Designing an antibody Fv against ribosomal protein bS16

A methionine on a lysine-rich helix marks this site on bS16, a protein of the bacterial small ribosomal subunit. Every structure here is computed, and each effect on binding reflects a model's assessment of the interface, with nothing measured.

Target: MSVKIRLKRMGAKKRPYYRIVVMNSTSPRDGRAIEELGYYHLIEKQNQLKIKEDRMKDWISKGAILSDTVKMLLKKNNLNAKSQEV

Starting Fv: VH: EVQLVESGGGLVQPGGSLRLSCAASGFTFSSAFMNWVRQAPGKGLEWVGEITSKEPSRTTHYAESVKGRFTISRDDSKNSLYLQMNSLKTEDTAVYYCARGDYGDYDDDDDYYEAGPWGQGTTVTVSS VL: DIVMTQTPLSLSVTPGQPASISCKSSQSLTILFGLIFLNWVLQKPGQSPQRLIYEGSKRYSGVPDRFSGSGSGTDFTLKISRVEAEDVGVYYCMQDLQNTTFGQGTKLEIK

The two are predicted to dock like this:
Amino acid sequence: MSVKIRLKRMGAKKRPYYRIVVMNSTSPRDGRAIEELGYYHLIEKQNQLKIKEDRMKDWISKGAILSDTVKMLLKKNNLNAKSQEV
Amino acid sequence: EVQLVESGGGLVQPGGSLRLSCAASGFTFSSAFMNWVRQAPGKGLEWVGEITSKEPSRTTHYAESVKGRFTISRDDSKNSLYLQMNSLKTEDTAVYYCARGDYGDYDDDDDYYEAGPWGQGTTVTVSS
Amino acid sequence: DIVMTQTPLSLSVTPGQPASISCKSSQSLTILFGLIFLNWVLQKPGQSPQRLIYEGSKRYSGVPDRFSGSGSGTDFTLKISRVEAEDVGVYYCMQDLQNTTFGQGTKLEIK
Repeated sequence: MSVKIRLKRMGAKKRPYYRIVVMNSTSPRDGRAIEELGYYHLIEKQNQLKIKEDRMKDWISKGAILSDTVKMLLKKNNLNAKSQEV
Repeated sequence: EVQLVESGGGLVQPGGSLRLSCAASGFTFSSAFMNWVRQAPGKGLEWVGEITSKEPSRTTHYAESVKGRFTISRDDSKNSLYLQMNSLKTEDTAVYYCARGDYGDYDDDDDYYEAGPWGQGTTVTVSS
Repeated sequence: DIVMTQTPLSLSVTPGQPASISCKSSQSLTILFGLIFLNWVLQKPGQSPQRLIYEGSKRYSGVPDRFSGSGSGTDFTLKISRVEAEDVGVYYCMQDLQNTTFGQGTKLEIK
């Protein structure tokens, strides 16, 4: 059974909030998550992205399919961690 | 079945403008990242740019060689991707392909990790 | 930009024999959680490019298991265990960590 790691939109219309979730690859868009791995809060300047690192690593090692949006967020997070703030 | 069909290529003089289109079908276009890639005659592949899905926020990114001259846009209601090319140069001569990203967030039963197609390409020739 | 360097640029192989293509990046393509932003693409003669490998080693659906990718960091390899006539074309490695850049391509021909 293949699983996917994707965003699931939540929260109020003024403050979009996204959960990073593991889903069965055949689940409907609004289906139940197997596990929640973190969140992305679009508007916040601090603590915008939170990831349960060990759980994310575990699912990726098992071959979970990442959506393009989740991959984009991980790339941004990695670049911020490596770069020195000016 | 997933299909991407480019159109709008042609012969144009240096300094001119041209608009390419890519019609998509067979997948949830609005959830996909979309790319333009070009190939000059007898040369390798060169990425032109990317446009993301609307959610969480739409962004565009461009290769340095085209930044400021090319603009990528999309119309999700028409399942269409566009490339506006301005200030064309002879080195922009190429076959232009559109290509879908790997997997969208709102995918109902689609598997983007199939060996899926790029489009067939549309030829742009910039010649004086 | 991340520079992608392929070797060899041309490869001639007897059918049924193995082939190996190397790709080196100017920066590490492995990030947090072990994610690898290295892909392989094939362009057969007269055709549009098609995807083969993602995340360094994972085959796209429909790609034969004679294709395998390996490597991490800056050094990557695509192997074909038994080359078939349909495998001819130009193979590109491609990074998608910072924008996207392709290697120069490796032309595979049958002897």

Binder residues carry HC (heavy chain) or LC (light chain), and unprefixed residues belong to the target. Numbering is sequential along each chain. Initially, HC F33 rests against the methionine, M72, while CDR-H3 reaches K4, L7 and the stretch around D68. The light chain covers the helices bearing M56 and K75. Each candidate is made from the incumbent, the best design so far.

1. Q: HC D109 in CDR-H3 grazes S25, and LC F37 in CDR-L1 lies against K71 and K75. What follows from HC D109→L with LC F37→W? A: Predicted binding hardly changes, and the incumbent stays. The leucine meets R6 and R29 and the tryptophan adds M72, but HC P56 leaves Y40, which may offset the added contact.

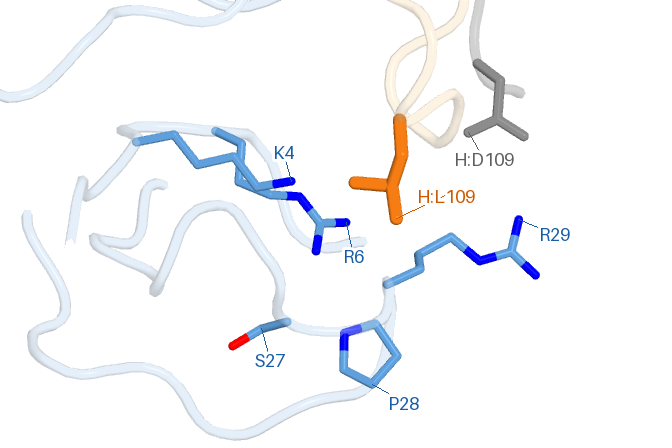
HC D109→L near target K4, R6 and R29, with the old side chain gray, the new one orange and target residues blue. Here and below, any dashes link polar atoms that lie close in one sampled model; the text follows the consensus of the predictions, so the two can differ.

2. Q: In CDR-H3, HC Y103 contacts S67 and hydrogen-bonds to K4 and, through its backbone, to D68. The backbone of HC D110 also bonds to K4. How do HC Y103→G and HC D110→N fare? A: They bring a large predicted loss and are dropped. The glycine only brushes D68, and the asparagine has no lasting partner. Removing the ring may loosen the loop, though neither edit is tested alone.

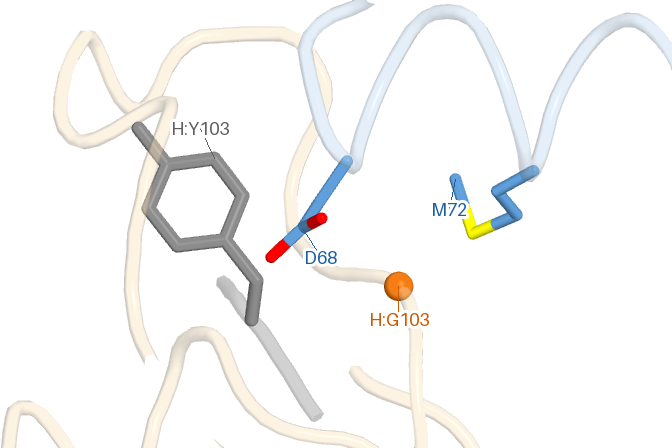
HC Y103→G beside target D68 and M72.

3. Q: HC D107 in CDR-H3 skims K4, and LC L97 in CDR-L3 leans on K75. What about HC D107→P with LC L97→F? A: The predicted loss is large, so the incumbent holds. In a shifted pose, the proline meets Y18, the phenylalanine contacts K75 and L79, and HC P56 loses Y40. Proline may restrict the loop unfavorably.

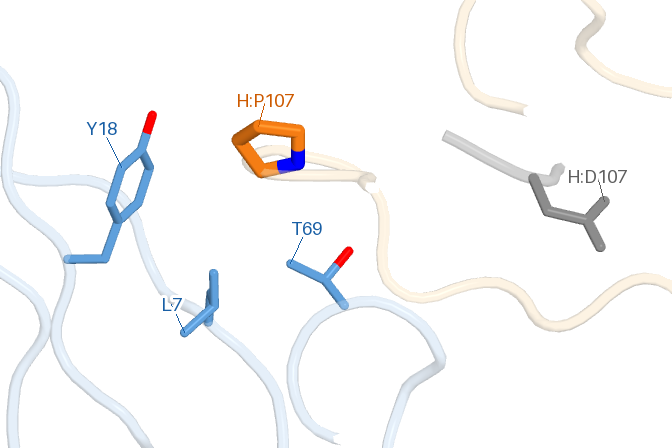
HC D107→P with target L7, Y18 and T69.

4. Q: HC Y113 in CDR-H3 touches I65 and hydrogen-bonds to K71, while LC L35 in CDR-L1 just reaches L66 and L74. What do HC Y113→D and LC L35→W do? A: A large predicted loss rules the pair out. The complex cannot be modelled reliably, so its contacts are unknown. Tryptophan may be too bulky for the space beside the target leucines.

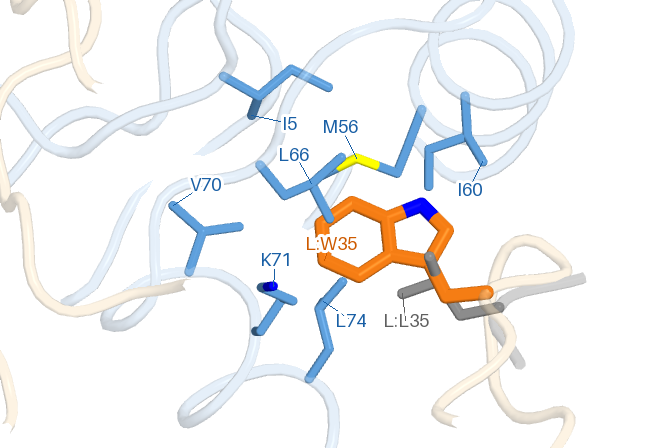
LC L35→W overlaid on the incumbent's pose, near target L66, K71 and L74.

5. Q: HC G101 in CDR-H3 lightly touches D68, and nearby HC Y103 bonds to K4 and D68. How does HC G101→A with HC Y103→F compare? A: This candidate is discarded with a large predicted loss. It has no dependable placement on the target. The added methyl could disturb a turn, or the missing hydroxyl could cost the K4 bond.

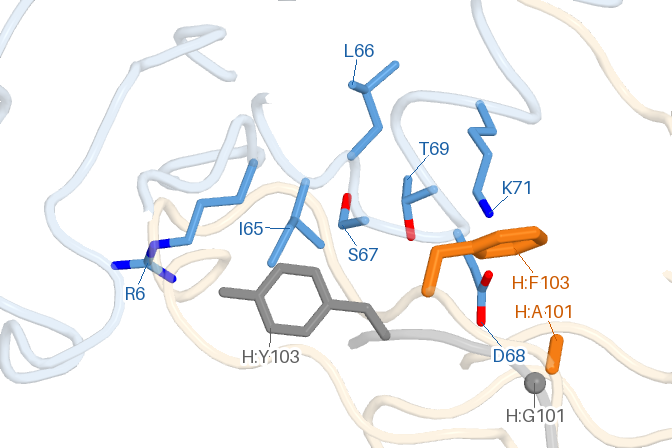
HC G101→A and HC Y103→F overlaid on the incumbent's pose, near target S67 and D68.

6. Q: HC S57 in CDR-H2 brushes L42, and LC K58 in CDR-L2 brushes G63. What comes of HC S57→R with LC K58→F? A: A predicted loss leaves the incumbent in place. The arginine still only grazes L42, and the phenylalanine finds no stable contact. The pose moves and HC P56 loses Y40, so the effect may be indirect.

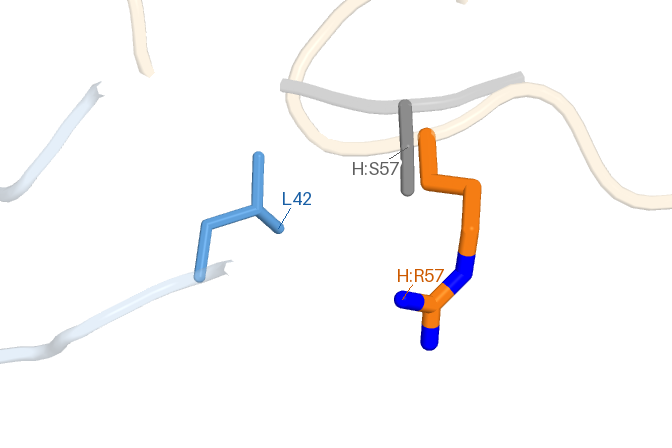
HC S57→R next to target L42.

7. Q: HC Y103 engages K4, S67 and D68, while LC I31 in CDR-L1 sits against L74 and N78. What happens with HC Y103→E and LC I31→N? A: The pair is rejected for a large predicted loss. No trustworthy pose emerges. Glutamate might repel D68, and polar asparagine might suit L74 poorly.

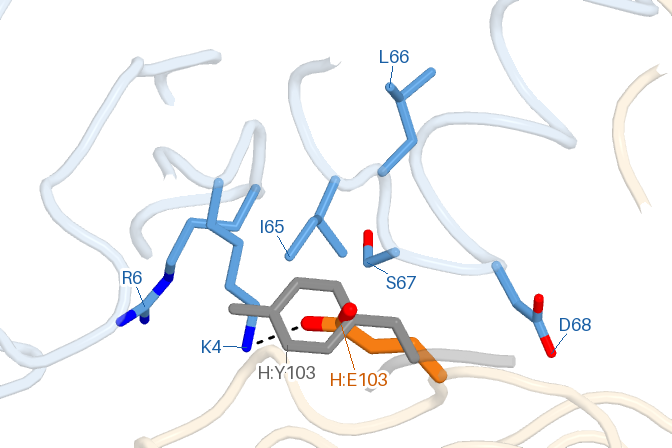
HC Y103→E among target K4, S67 and D68.

8. Q: HC D105 in CDR-H3 hydrogen-bonds with R6, L7, S67 and T69. LC F33 in CDR-L1 nestles among I51, E53, M56, K57, I60 and L74. How do HC D105→N and LC F33→L fare? A: The prediction is about level, and the incumbent remains. The asparagine merely skims T69, while the leucine retains M56, K57, I60 and L74. New contacts from HC Y106 to L7 and Y18 may compensate for the lost bonds.

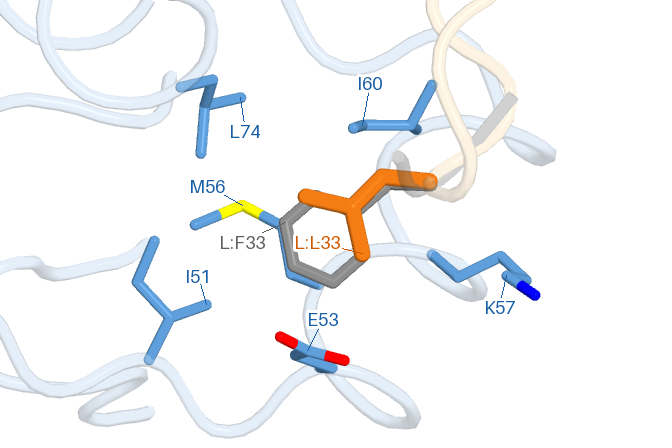
LC F33→L among target M56, K57, I60 and L74.

9. Q: LC I31 contacts L74 and N78, and LC F37 contacts K71 and K75. What do LC I31→L and LC F37→V change? A: There is no clear predicted gain or loss, and neither is kept. The pose adjusts, with both residues on K75 and the leucine also on L79. This helix face seems to accept several nonpolar shapes.

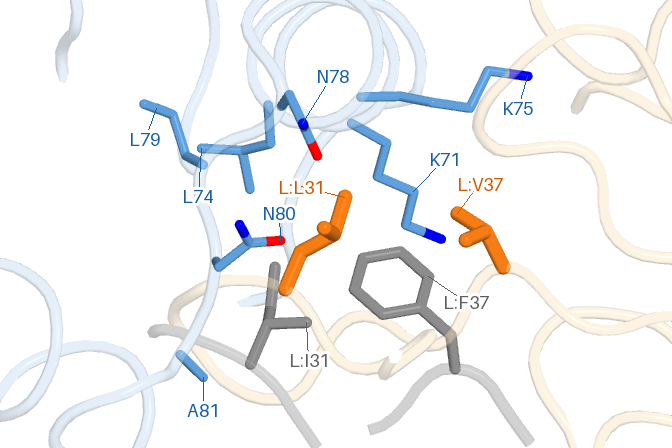
LC I31→L and LC F37→V along target K71, L74, K75 and L79.

10. Q: In CDR-H3, HC D102 bonds to D68 through its backbone, and HC G104 grazes S67. What results from HC D102→Q with HC G104→T? A: A predicted gain makes this the incumbent. The pose shifts, leaving the glutamine just touching D68 and the threonine just touching T69, while HC P56 loses Y40. These contacts do not explain the gain, though removing a negative charge near D68 may help.

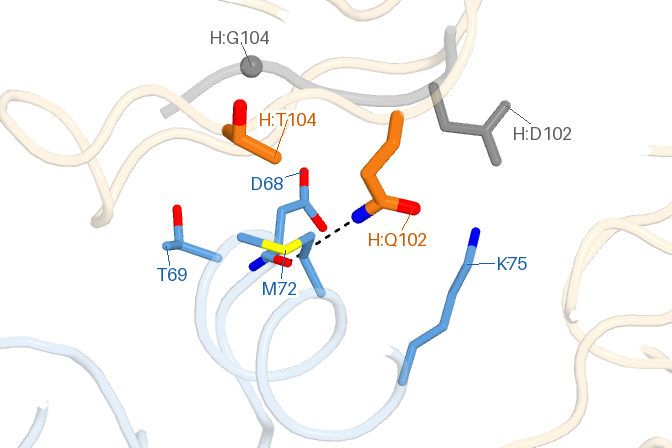
HC D102→Q and HC G104→T near target D68, T69 and M72.

11. Q: HC Y106 in CDR-H3 now skims T69, and LC E55 in CDR-L2 forms a salt bridge with K71. What about HC Y106→P with LC E55→Q? A: The result is a large predicted loss, and both are dropped. The proline meets Y18, and the glutamine touches K71 without pairing charges. The lost bridge or a stiffened loop could be responsible, despite a new bridge from HC D107 to R9.

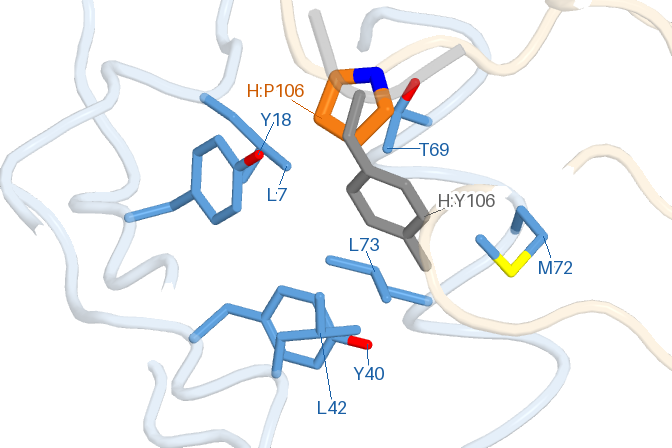
HC Y106→P near target L7, Y18 and T69.

12. Q: HC D107 brushes R29, and LC F33 contacts E53, M56, K57, I60 and L74. How do HC D107→W and LC F33→W compare? A: The incumbent stays, as the predicted loss is large. The HC tryptophan lies on L7 and R29, and the LC tryptophan adds I51. The contacts offer no explanation, though such bulky rings may strain the fit.

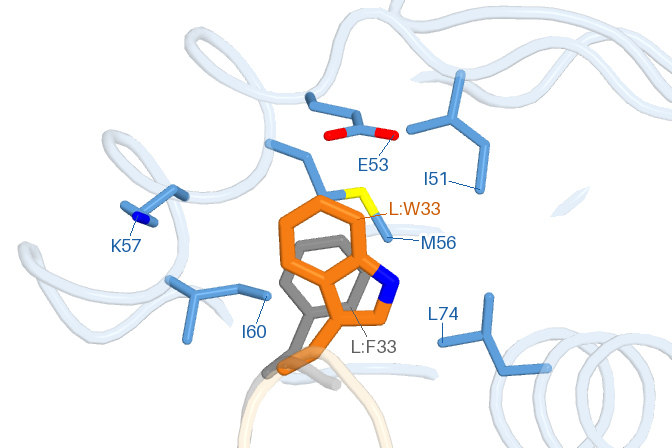
LC F33→W among target I51, M56, I60 and L74.

13. Q: In CDR-H2, HC E55 has no consistent contact, and HC P56 rests on L42. What follows from HC E55→L with HC P56→F? A: This candidate becomes the incumbent with a predicted gain. In a new pose, the leucine lies against Y18 and Y40, its backbone bonding to Y40, and the phenylalanine meets M72, L73 and K76. HC D105 and HC D108 gain bonds to T69. Covering nonpolar surface probably helps, with credit going to the pair.

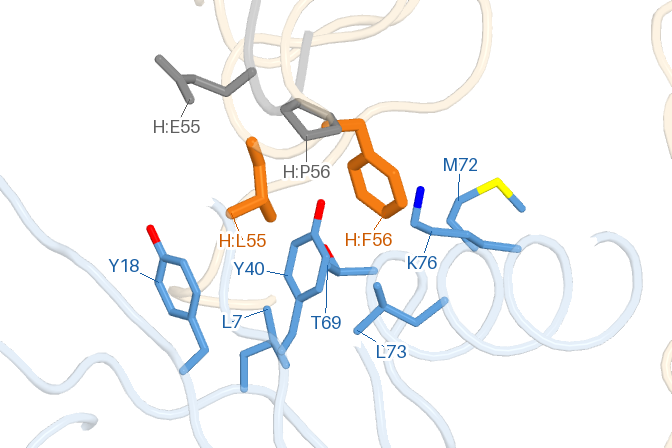
HC E55→L and HC P56→F with target Y18, Y40, M72, L73 and K76.

14. Q: In CDR-H3, HC Y112 lacks a regular partner, and HC Y113 now leans on D68. What do HC Y112→E and HC Y113→D do? A: Predicted binding is much the same, so neither is adopted. The glutamate stays free, the aspartate grazes D68, and HC Y103 picks up D68, K71 and M72. Both replaced rings appear dispensable in this pose. That casts suspicion on LC L35→W in candidate 4, although the incumbent there is different.

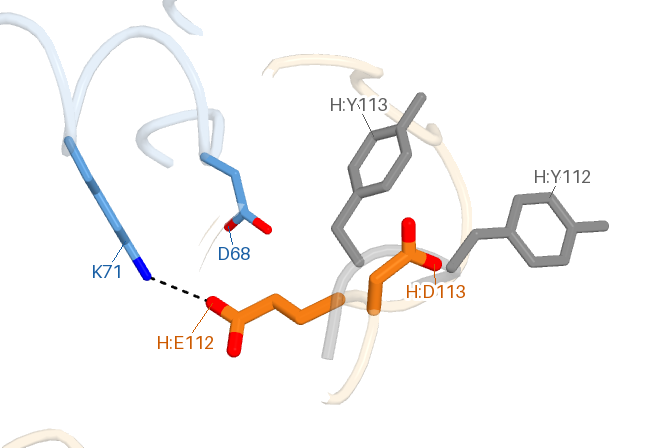
HC Y112→E and HC Y113→D near target D68 and K71.

15. Q: HC Y106 now contacts L7, R9 and Y18 and bonds to R6 through its backbone. HC G116, late in CDR-H3, has no lasting contact. How do HC Y106→N and HC G116→P fare? A: They roughly tie with the incumbent in predicted binding and are set aside. Neither new residue holds the target, but HC Y103 again gains D68, K71 and M72, perhaps compensating. Losing the tyrosine ring alone is thus a doubtful explanation for candidate 11.

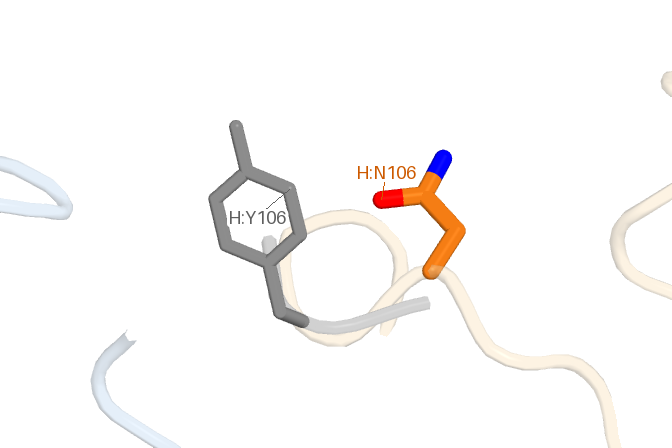
HC Y106→N, with no target residue close enough to draw.

16. Q: HC F56 covers M72, L73 and K76, and HC T104 also touches M72. What happens with the reversions HC F56→P and HC T104→G? A: A large predicted loss follows, and the incumbent stands. The pose moves, the proline returns to L42, and the glycine makes only glancing contacts. HC L55 loses Y18 and Y40, suggesting that its placement depends on one or both replaced residues.

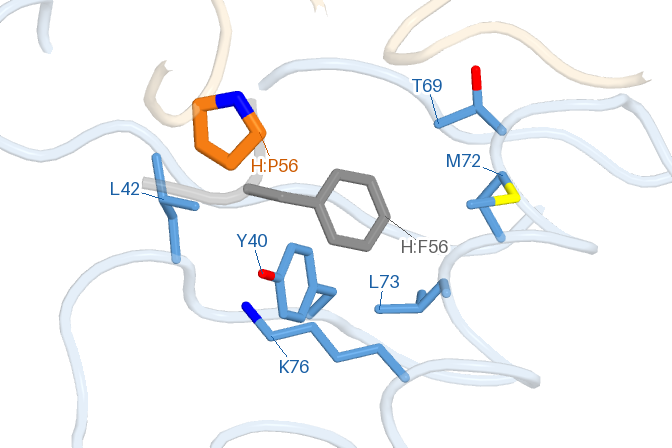
HC F56→P near target L42, M72, L73 and K76.

17. Q: HC Q102 touches M72, as does HC F56, which also reaches L73 and K76. What comes of HC F56→Y with HC Q102→W? A: The pair gives a predicted loss and is not kept. The tyrosine retains only M72, the tryptophan meets K71 and M72, and HC L55 leaves both target tyrosines. Either the hydroxyl or the larger ring may displace CDR-H2.

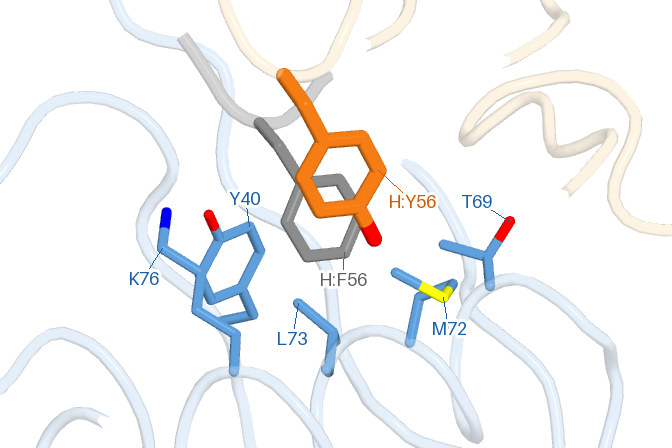
HC F56→Y beside target Y40, M72 and L73.

18. Q: HC F56 spans M72, L73 and K76, while LC L97 skims K75, N78 and L79. How does HC F56→L with LC L97→P compare? A: The predicted loss is large, and the incumbent is retained. The leucine contacts Y18 and M72, the proline touches M72 and bonds to K75 through its backbone, and HC L55 loses Y40. Leucine may be too small to span the patch, or proline may distort CDR-L3.

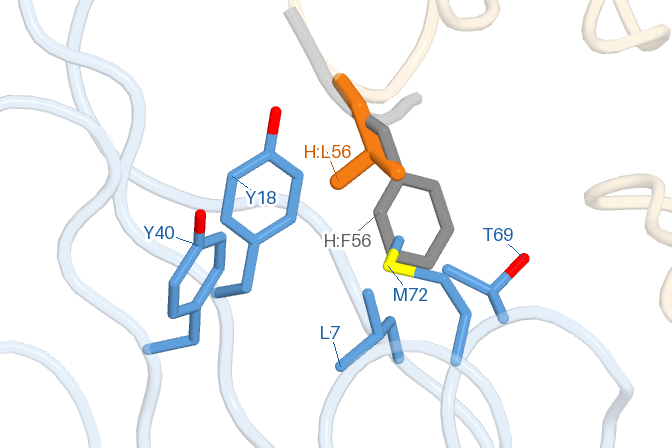
HC F56→L near target Y18, Y40 and M72.

The best design overall is candidate 13, which carries HC E55→L, HC P56→F, HC D102→Q and HC G104→T. Together they give a large predicted gain over the start, with a confidently modelled interface.

Final Fv: VH: EVQLVESGGGLVQPGGSLRLSCAASGFTFSSAFMNWVRQAPGKGLEWVGEITSKLFSRTTHYAESVKGRFTISRDDSKNSLYLQMNSLKTEDTAVYYCARGQYTDYDDDDDYYEAGPWGQGTTVTVSS VL: DIVMTQTPLSLSVTPGQPASISCKSSQSLTILFGLIFLNWVLQKPGQSPQRLIYEGSKRYSGVPDRFSGSGSGTDFTLKISRVEAEDVGVYYCMQDLQNTTFGQGTKLEIK

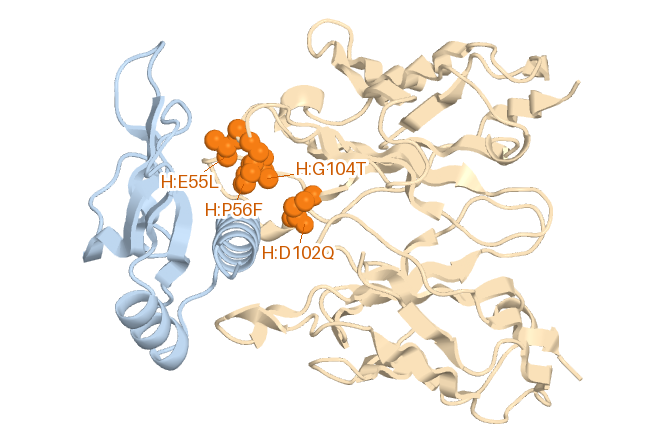
The final complex, with the target pale blue, the binder pale orange and side chains that differ from the start as orange spheres.

The predictions favor nonpolar cover around M72 and the target tyrosines: leucine at HC 55 against Y18 and Y40, phenylalanine at HC 56 across M72, L73 and K76, and uncharged HC Q102 and HC T104 beside the methionine. Polar contacts complete the heavy chain's hold, notably from HC D108 to S67 and T69. On the light chain, they favor moderately sized hydrophobic residues at LC 31, 33 and 35 around L74, and an acid at LC 55 facing K71.

Because the edits come in pairs, the cautions are tentative. The predictions favor keeping HC Y103 and HC F56, since every candidate replacing either loses ground. They also favor avoiding tryptophan at LC 33, LC 35 or HC 107, and proline at HC 106, HC 107 or LC 97.